The target is a bacterial YhcH/YjgK/YiaL family protein.

Target sequence: MAIIGNLYSIEELLKDKELTIVFSYLREAAKIGSEIHQRIFSLPIGSFERVQLTEDIFALEQVYNTKNRDECFIESHLKYIDFQLQLSGEEQMETIDKNFLTVKNKYDKDKDLIIYEANDDMSKIVMKQNSLSIYFPEDAHMGLPRYNGIESLIYKTVVKLPIEQY

Starting minibinder sequence: QEKSPLARLLDIMLDLSDSPAVKKFAEELQKSGSRDPREFVERYIAVVRENGLGEVDFGADDFSDDELQRALQQFIRLFFISF

A model of the two together, with the target as the first chain:
């Protein structure tokens, strides 16, 4: 079940989990002037950069413009939990439990990806600076949709944590 | 509401993501390392037409340079992001 809120509030909520590496990275990514923050904000538009945090944990540092909803798709993952940290810009992500959806593309193990048929009845989530959303395997989600129909330049990082390490 | 030509192209990419011909094309694109958006859209449409995978009534000339880049980025997101 998805967890949505402010980065620092969620870190406190999850303090009893063994997530030190994840939140240490996320805090540094959010820290203006840090090496990680400067690296992400130096990426060109359209970048999607993999960064290894441990042998098993990695991040996808991303820069993109939000799109019309009809250009977006609904996805989920089986092997990894998404920790999506918004660093800049406004995006209206959407989420719903995958059991309400119809699978369009069956699981692709190489991409850790399931794609779902379009559905308009999803929970809408405004993501802004320091917003964190955590998506578990049951949490289907749509990224990239515009908030209020306004194109926004997004700086984001997504940590991929193996589900067995949560 | 009427879908843009770009949205229609992106739908085709989703619909054909399991196609062997498209997977072969994706492997070839990855090995070449080419990132020319116009060339990508031209070749992708050719693969769809040549393999009888659907009717495409538009071509690369129907897209702006920005739209061509966005089509390439979506394809990369769908086919080349491995975890």
């Amino acid at each position: 079940m998805a967890i949505i809120g402010n980065l620092y509030s969620i870190e406190e909520l999850l303090k009893d989990k063994e997530l030190t590496i994840v939140f240490s990275y996320l805090r540094e990514a959010a820290k203006i002037g840090s090496e990680i923050h400067q690296r992400i904000f130096s990426l060109p538009i359209g970048s999607f950069e993999r960064v290894q945090l441990t042998e098993d944990i990695f991040a996808l540092e991303q820069v993109y413009n939000t799109k019309n909803r009809d250009e977006c798709f609904i996805e989920s993952h089986l092997k990894y939990i998404d920790f999506q940290l918004q660093l800049s810009g406004e995006e209206q992500m959407e989420t719903i439990d995958k059991n309400f959806l119809t699978v369009k593309n069956k699981y692709d193990k190489d991409k850790d990806l399931i794609i779902y048929e379009a559905n308009d009845d999803m929970s809408k989530i405004v993501m802004k600076q320091n917003s964190l959303s955590i998506y578990f395997p049951e949490d289907a989600h749509m990224g990239l949709p515009r908030y209020n129909g306004i194109e926004s330049l997004i700086y984001k990082t997504v940590v991929k944590l193996p589900i067995e390490q949560y | 509401q009427e879908k843009s030509p770009l949205a229609r192209l992106l739908d085709i990419m989703l619909d054909l993501s399991d196609s062997p011909a498209v997977k072969k094309f994706a492997e070839e694109l990855q090995k070449s390392g080419s990132r020319d958006p116009r060339e990508f859209v031209e070749r992708y449409i050719a693969v769809v037409r040549e393999n009888g995978l659907g009717e495409v009534d538009f071509g690369a000339d129907d897209f702006s340079d920005d739209e061509l880049q966005r089509a390439l980025q979506q394809f990369i997101r769908l086919f080349f992001i491995s975890f």

All structures here were predicted, and every binding outcome was calculated from their interfaces rather than measured.

## Mutant 1: R77K

Computed binding went down with R77K. In the starting design, R77 on the binder's fourth helix lay against target F73 and formed a salt bridge with target E75. Lysine kept the charge, but the mutant could not be placed reliably, which suggests that positive charge alone was not enough here.

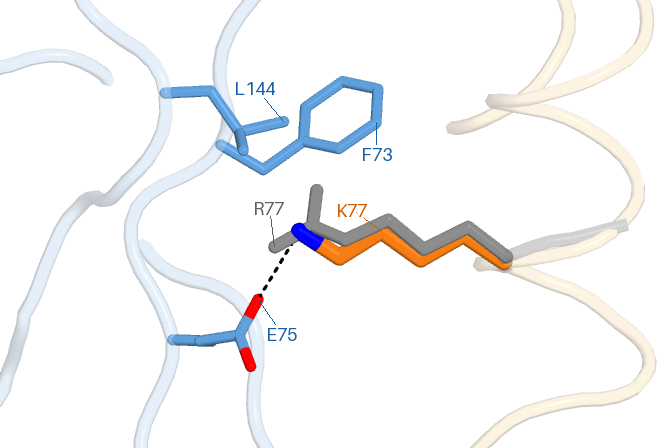
R77K, with the old side chain in gray, the new one in orange, and target F73, E75 and L144 in blue. Each close-up shows one of several predicted models, with close polar atoms joined by dashes; the description keeps to bonds found in a majority of the models.

## Mutant 2: L14F and I81E

The calculation disfavored L14F with I81E and gave no dependable pose. L14, on the binder's first helix, had touched target F73, K104 and I115, while I81 in the tail had rested on target F48. A bulky ring may have crowded the first site, or a carboxylate may have suited the second poorly; the pair could not separate these effects.

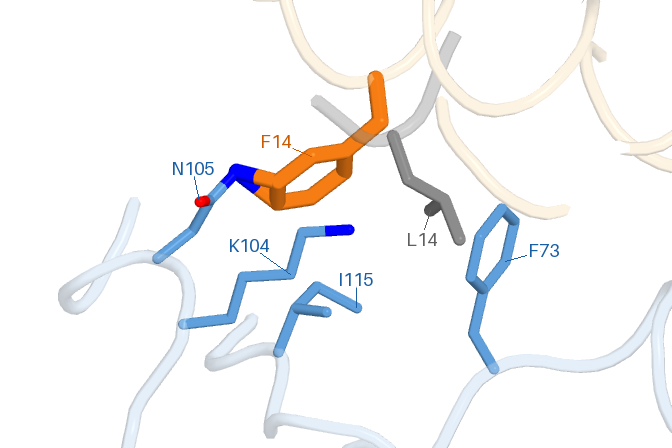
L14F beside target F73, K104, N105 and I115.

## Mutant 3: F83Q

F83Q left predicted binding about unchanged, and the starting design was retained. The binder's terminal phenylalanine had contacted target F58, L60 and K160, with a hydrogen bond between its backbone and that of target D110. The mutant's placement was uncertain, so the contacts could not explain why losing the ring cost so little.

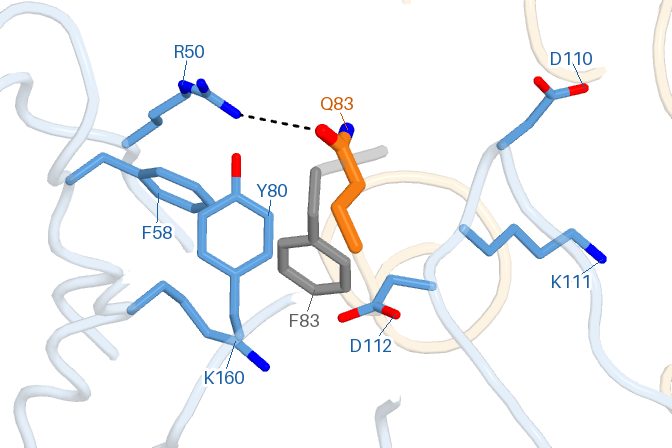
F83Q with target residues including F58, D110 and K160.

## Mutant 4: L14G

The L14G mutant was expected to be a weaker binder. Glycine removed the side chain that had met target F73, K104 and I115, and no clear binding mode emerged. Lost hydrophobic contact and a more flexible first helix were both plausible causes.

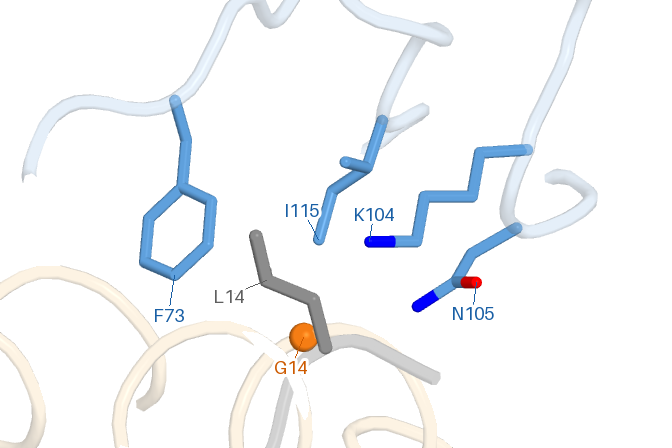
L14G near target F73, K104, N105 and I115.

## Mutant 5: L14I and D18S

Together, L14I and D18S improved predicted binding, making this the best design so far. Isoleucine kept leucine's contacts with target F73 and I115 and the backbone hydrogen bond to N105, though it no longer touched K104. In the following binder loop, D18 had lacked a steady partner, whereas S18 hydrogen-bonded to target D108. A neutral hydroxyl probably suited that acidic neighbor better than another carboxylate, but neither mutation was tested alone.

The binder also shifted. Its K23 gained a salt bridge to target D110, S17 a backbone hydrogen bond to target K111, and Q73 a contact with target G46. Binder R77, L78 and I81 lost interactions with target F73, K111 and F48, respectively.

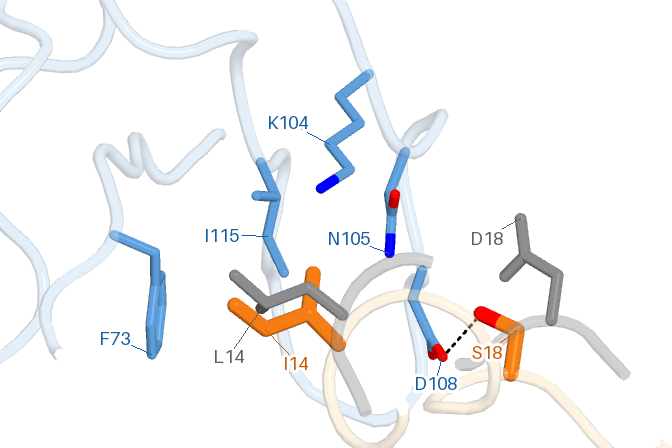
L14I and D18S with target F73, K104, N105, D108 and I115.

## Mutant 6: F83Q

On the new background, F83Q made little difference to computed binding and was not kept. Binder F83 now only grazed target E49, and glutamine found no lasting partner, so there was probably little to lose. The pose moved, restoring the three interactions lost in mutant 5 while giving up others at binder Q73, Q74 and S82.

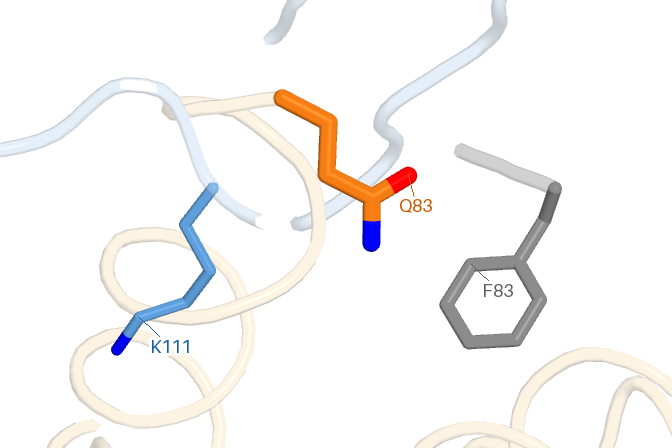
F83Q near target K111, with the old binder superimposed on the new pose.

## Mutant 7: R77K

R77K reduced predicted binding relative to the best design so far. Arginine had lain against target F48, Y64 and L144 and hydrogen-bonded to Q62. Lysine kept F48 and L144 and gained a salt bridge with target E75, but lost Y64 and Q62, while binder Q73 and F80 also lost contacts. The new charge pair apparently did not replace what arginine's flat, hydrogen-bonding end had offered.

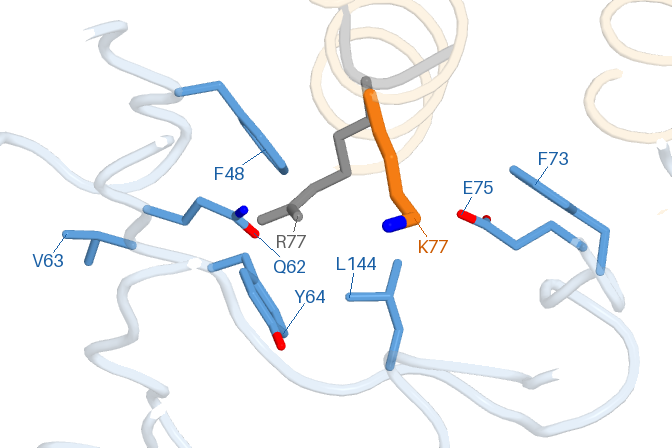
R77K among target residues including F48, Q62, Y64, E75 and L144.

## Mutant 8: F80I and S82K

Computed binding fell sharply with F80I and S82K. Binder F80, on the fourth helix, had leaned on target F48, and S82 in the tail had hydrogen-bonded to target E49 and the R50 backbone. The mutant had no trustworthy pose. Losing the aromatic pairing, replacing a small hydroxyl with a long cation, or both could have been responsible.

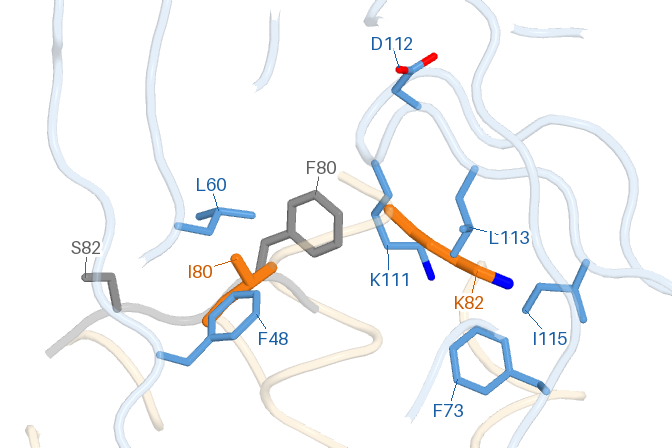
F80I and S82K laid onto the earlier design's pose, with target residues including F48, L60 and K111.

## Mutant 9: L78Q

L78Q was strongly disfavored by the calculation. This fourth-helix leucine had sat against target F73, the ring also contacted by binder I14. No convincing placement was found for the mutant, but a polar amide was probably a poor substitute within that hydrophobic cluster.

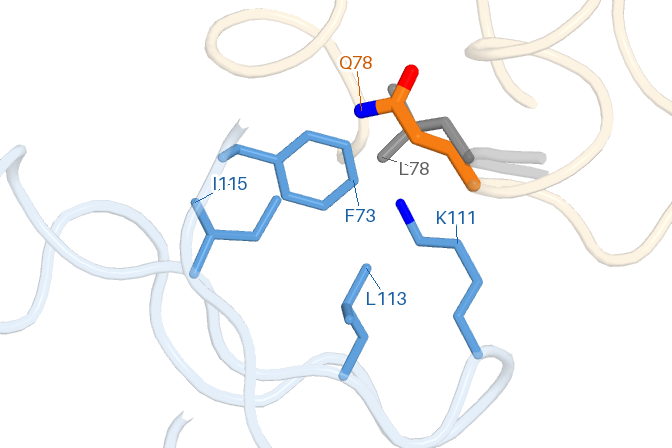
L78Q beside target F73, K111, L113 and I115.

## Mutant 10: I81S

Predicted binding was reduced by I81S. The tail isoleucine had only brushed target F48, whereas serine sat against it, and binder S82 and F83 gained interactions. However, binder F80 lost target F48, and binder Q74 and S82 lost hydrogen bonds to target E71 and E49. The cost may have come from this rearrangement, since the contacts at position 81 did not explain it.

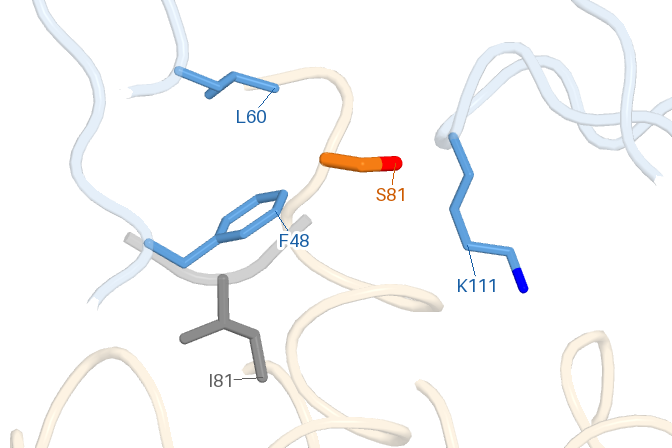
I81S with target F48, L60 and K111, the old binder overlaid on the new pose.

## Mutant 11: Q73S

With Q73S, computed binding went down. The fourth-helix glutamine had reached target G46, while the shorter serine made no consistent contact. The binder shifted, gaining contacts through R77 and I81 but losing the F80 contact and the S82 hydrogen bonds. Glutamine's reach may have helped to position the helix.

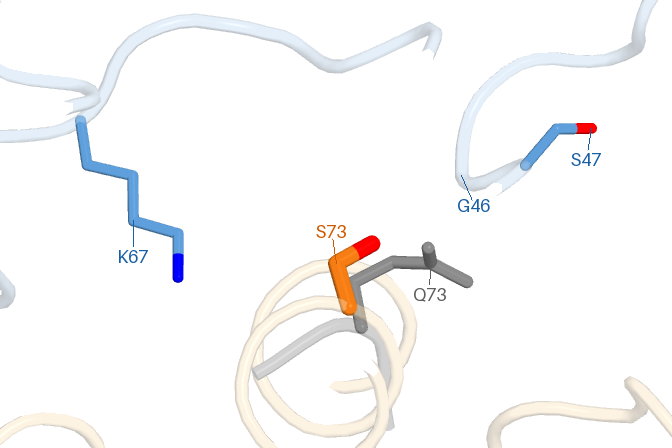
Q73S near target G46, S47 and K67.

## Mutant 12: Q74W

Q74W was expected to give a much weaker binder. From the fourth helix, Q74 had hydrogen-bonded to target K67 and the backbone of E71. Tryptophan cannot reproduce an amide's paired donor and acceptor and may also have been too large, although no reliable pose was available to check this.

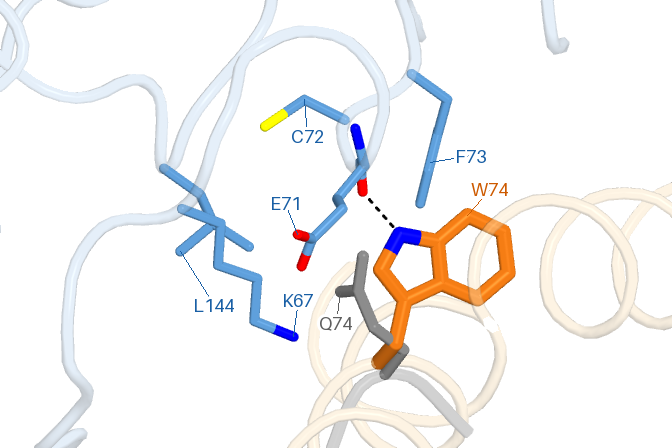
Q74W with target K67, E71, C72, F73 and L144.

## Mutant 13: K23Y

K23Y greatly reduced predicted binding. On the binder's second helix, K23 had formed salt bridges with both D108 and D110 in a target loop. The tyrosine mutant's placement was unresolved, but removing the positive charge facing this acidic pair was a likely cause.

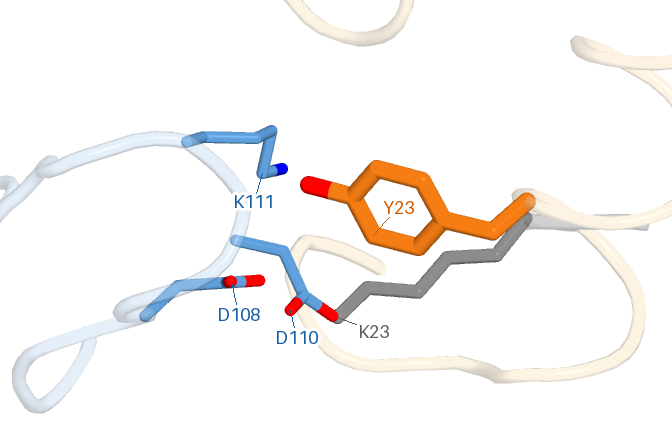
K23Y laid onto the earlier design's pose, beside target D108, D110 and K111.

## Mutant 14: I14W

The calculation heavily disfavored I14W and settled on no clear pose. Isoleucine had fitted against target F73 and I115, with its backbone bonded to target N105. Taken with the glycine and phenylalanine mutants, this suggested a site that needed a hydrophobic side chain but had little room for a ring.

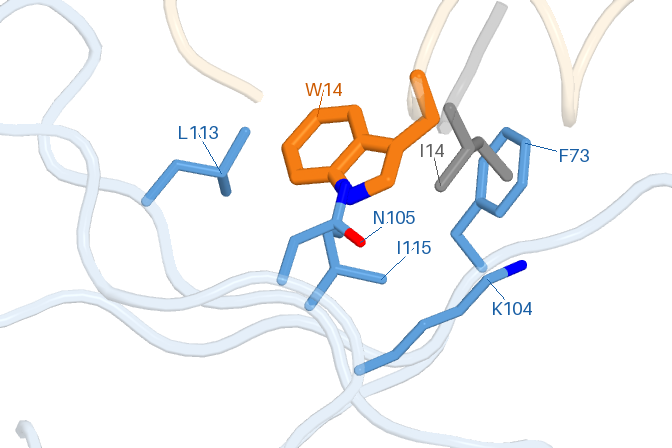
I14W among target F73, K104, N105, L113 and I115.

## Mutant 15: A7L

Computed binding went up by a large margin with A7L, which joined L14I and D18S in the best design so far. Alanine on the first helix had scarcely reached target D70, whereas leucine lay against both D70 and E71. Even acidic residues have carbon atoms that a nonpolar side chain can cover. That added packing apparently outweighed the loss of binder D15's salt bridge to target K104 and binder Q74's hydrogen bond to the target E71 backbone.

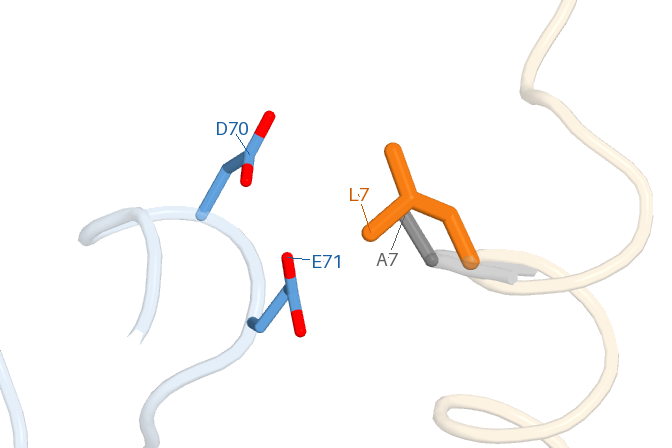
A7L beside target D70 and E71.

## Mutant 16: F83Q

Added to the L7 design, F83Q again left predicted binding essentially the same and was dropped. Binder F83 had made a backbone hydrogen bond to target E49, while glutamine had no stable contact. Changes elsewhere may have balanced out: for example, binder D15 regained target K104 as binder R35 lost its salt bridge to target E49.

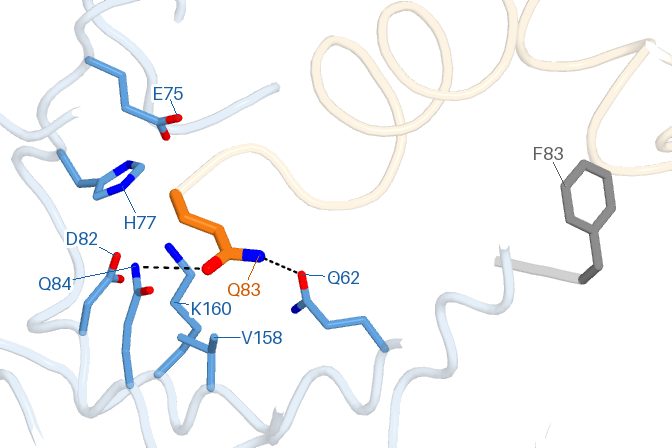
F83Q with target residues including Q62, E75, H77 and K160, the old binder placed on the new pose.

## Mutant 17: R77H

R77H was favored by the calculation and carried forward. Histidine kept arginine's contacts with target F73 and L144 and replaced the salt bridge to target E75 with a hydrogen bond. Nearby, binder R70 gained packing against target E71, and binder Q73 reached target L144 and the N65 backbone, although binder R35, F80 and S82 lost contacts. Given both lysine results, a flat polar group seemed more useful here than a positive charge.

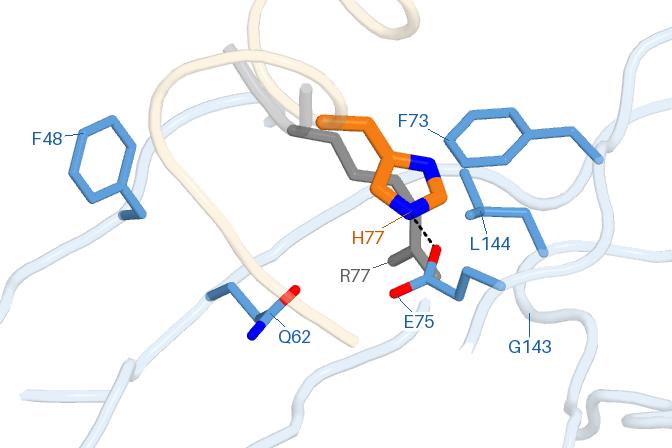
R77H among target F48, Q62, F73, E75, G143 and L144.

## Mutant 18: L6I and I14M

Combining L6I and I14M on the first helix lowered computed binding. Binder L6 had made only glancing contact with target E71, and isoleucine made no steady contact. Methionine at 14 kept target F73 and the backbone bond to N105 but lost K104 and I115. That thinner packing was a plausible cause, though an effect of L6I could not be excluded.

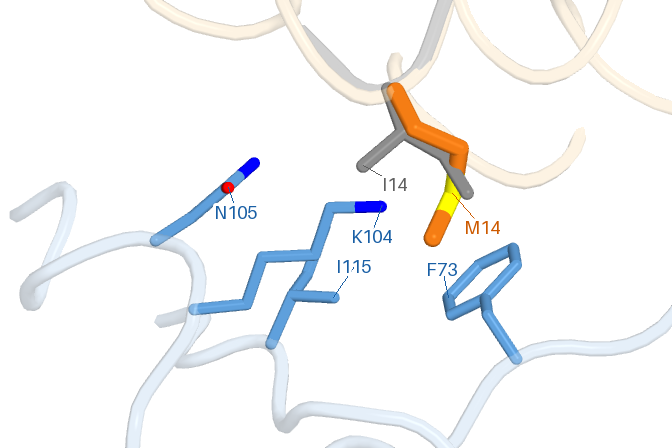
I14M beside target F73, K104, N105 and I115.

## The final design and what the predictions favor

The best design overall was mutant 17, carrying A7L, L14I, D18S and R77H. Its interface was confidently modelled, and it was expected to bind much more strongly than the starting design.

Final sequence: QEKSPLLRLLDIMIDLSSSPAVKKFAEELQKSGSRDPREFVERYIAVVRENGLGEVDFGADDFSDDELQRALQQFIHLFFISF

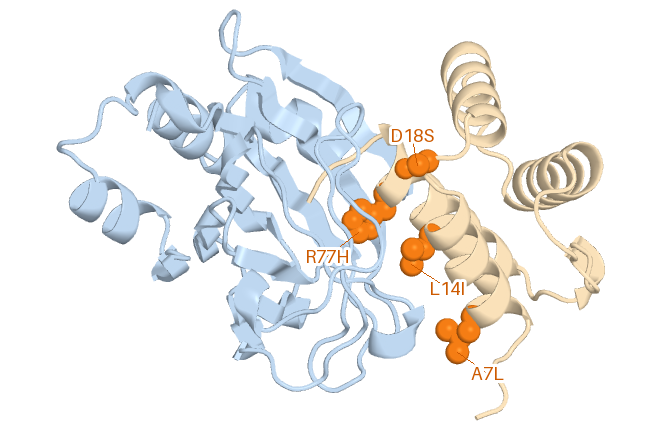
The final complex, with the target in pale blue, the binder in pale orange and the side chains that differ from the start as orange spheres.

The predictions favor a binder that surrounds target F73 with medium-sized aliphatic side chains, namely isoleucine at binder position 14 and leucine at 78, and covers target D70 and E71 with leucine at 7. Facing the target's acidic D108 and D110, they favor lysine at 23 and possibly serine at 18, which was introduced only alongside L14I. On the fourth helix, they prefer glutamines at 73 and 74 for reach and hydrogen bonding, and histidine at 77 against target F73, E75 and L144. Hydrophobic binder residues 80 and 81 appear worth keeping near target F48, though 80 was never changed alone. Position 83 tolerated glutamine in all three backgrounds tested, but was not retested in the final design, where F83 made more extensive contacts.

The calculations argue against glycine or bulky rings at binder position 14, tyrosine at 23, serine at 73 or 81, tryptophan at 74, lysine at 77 and a polar amide at 78.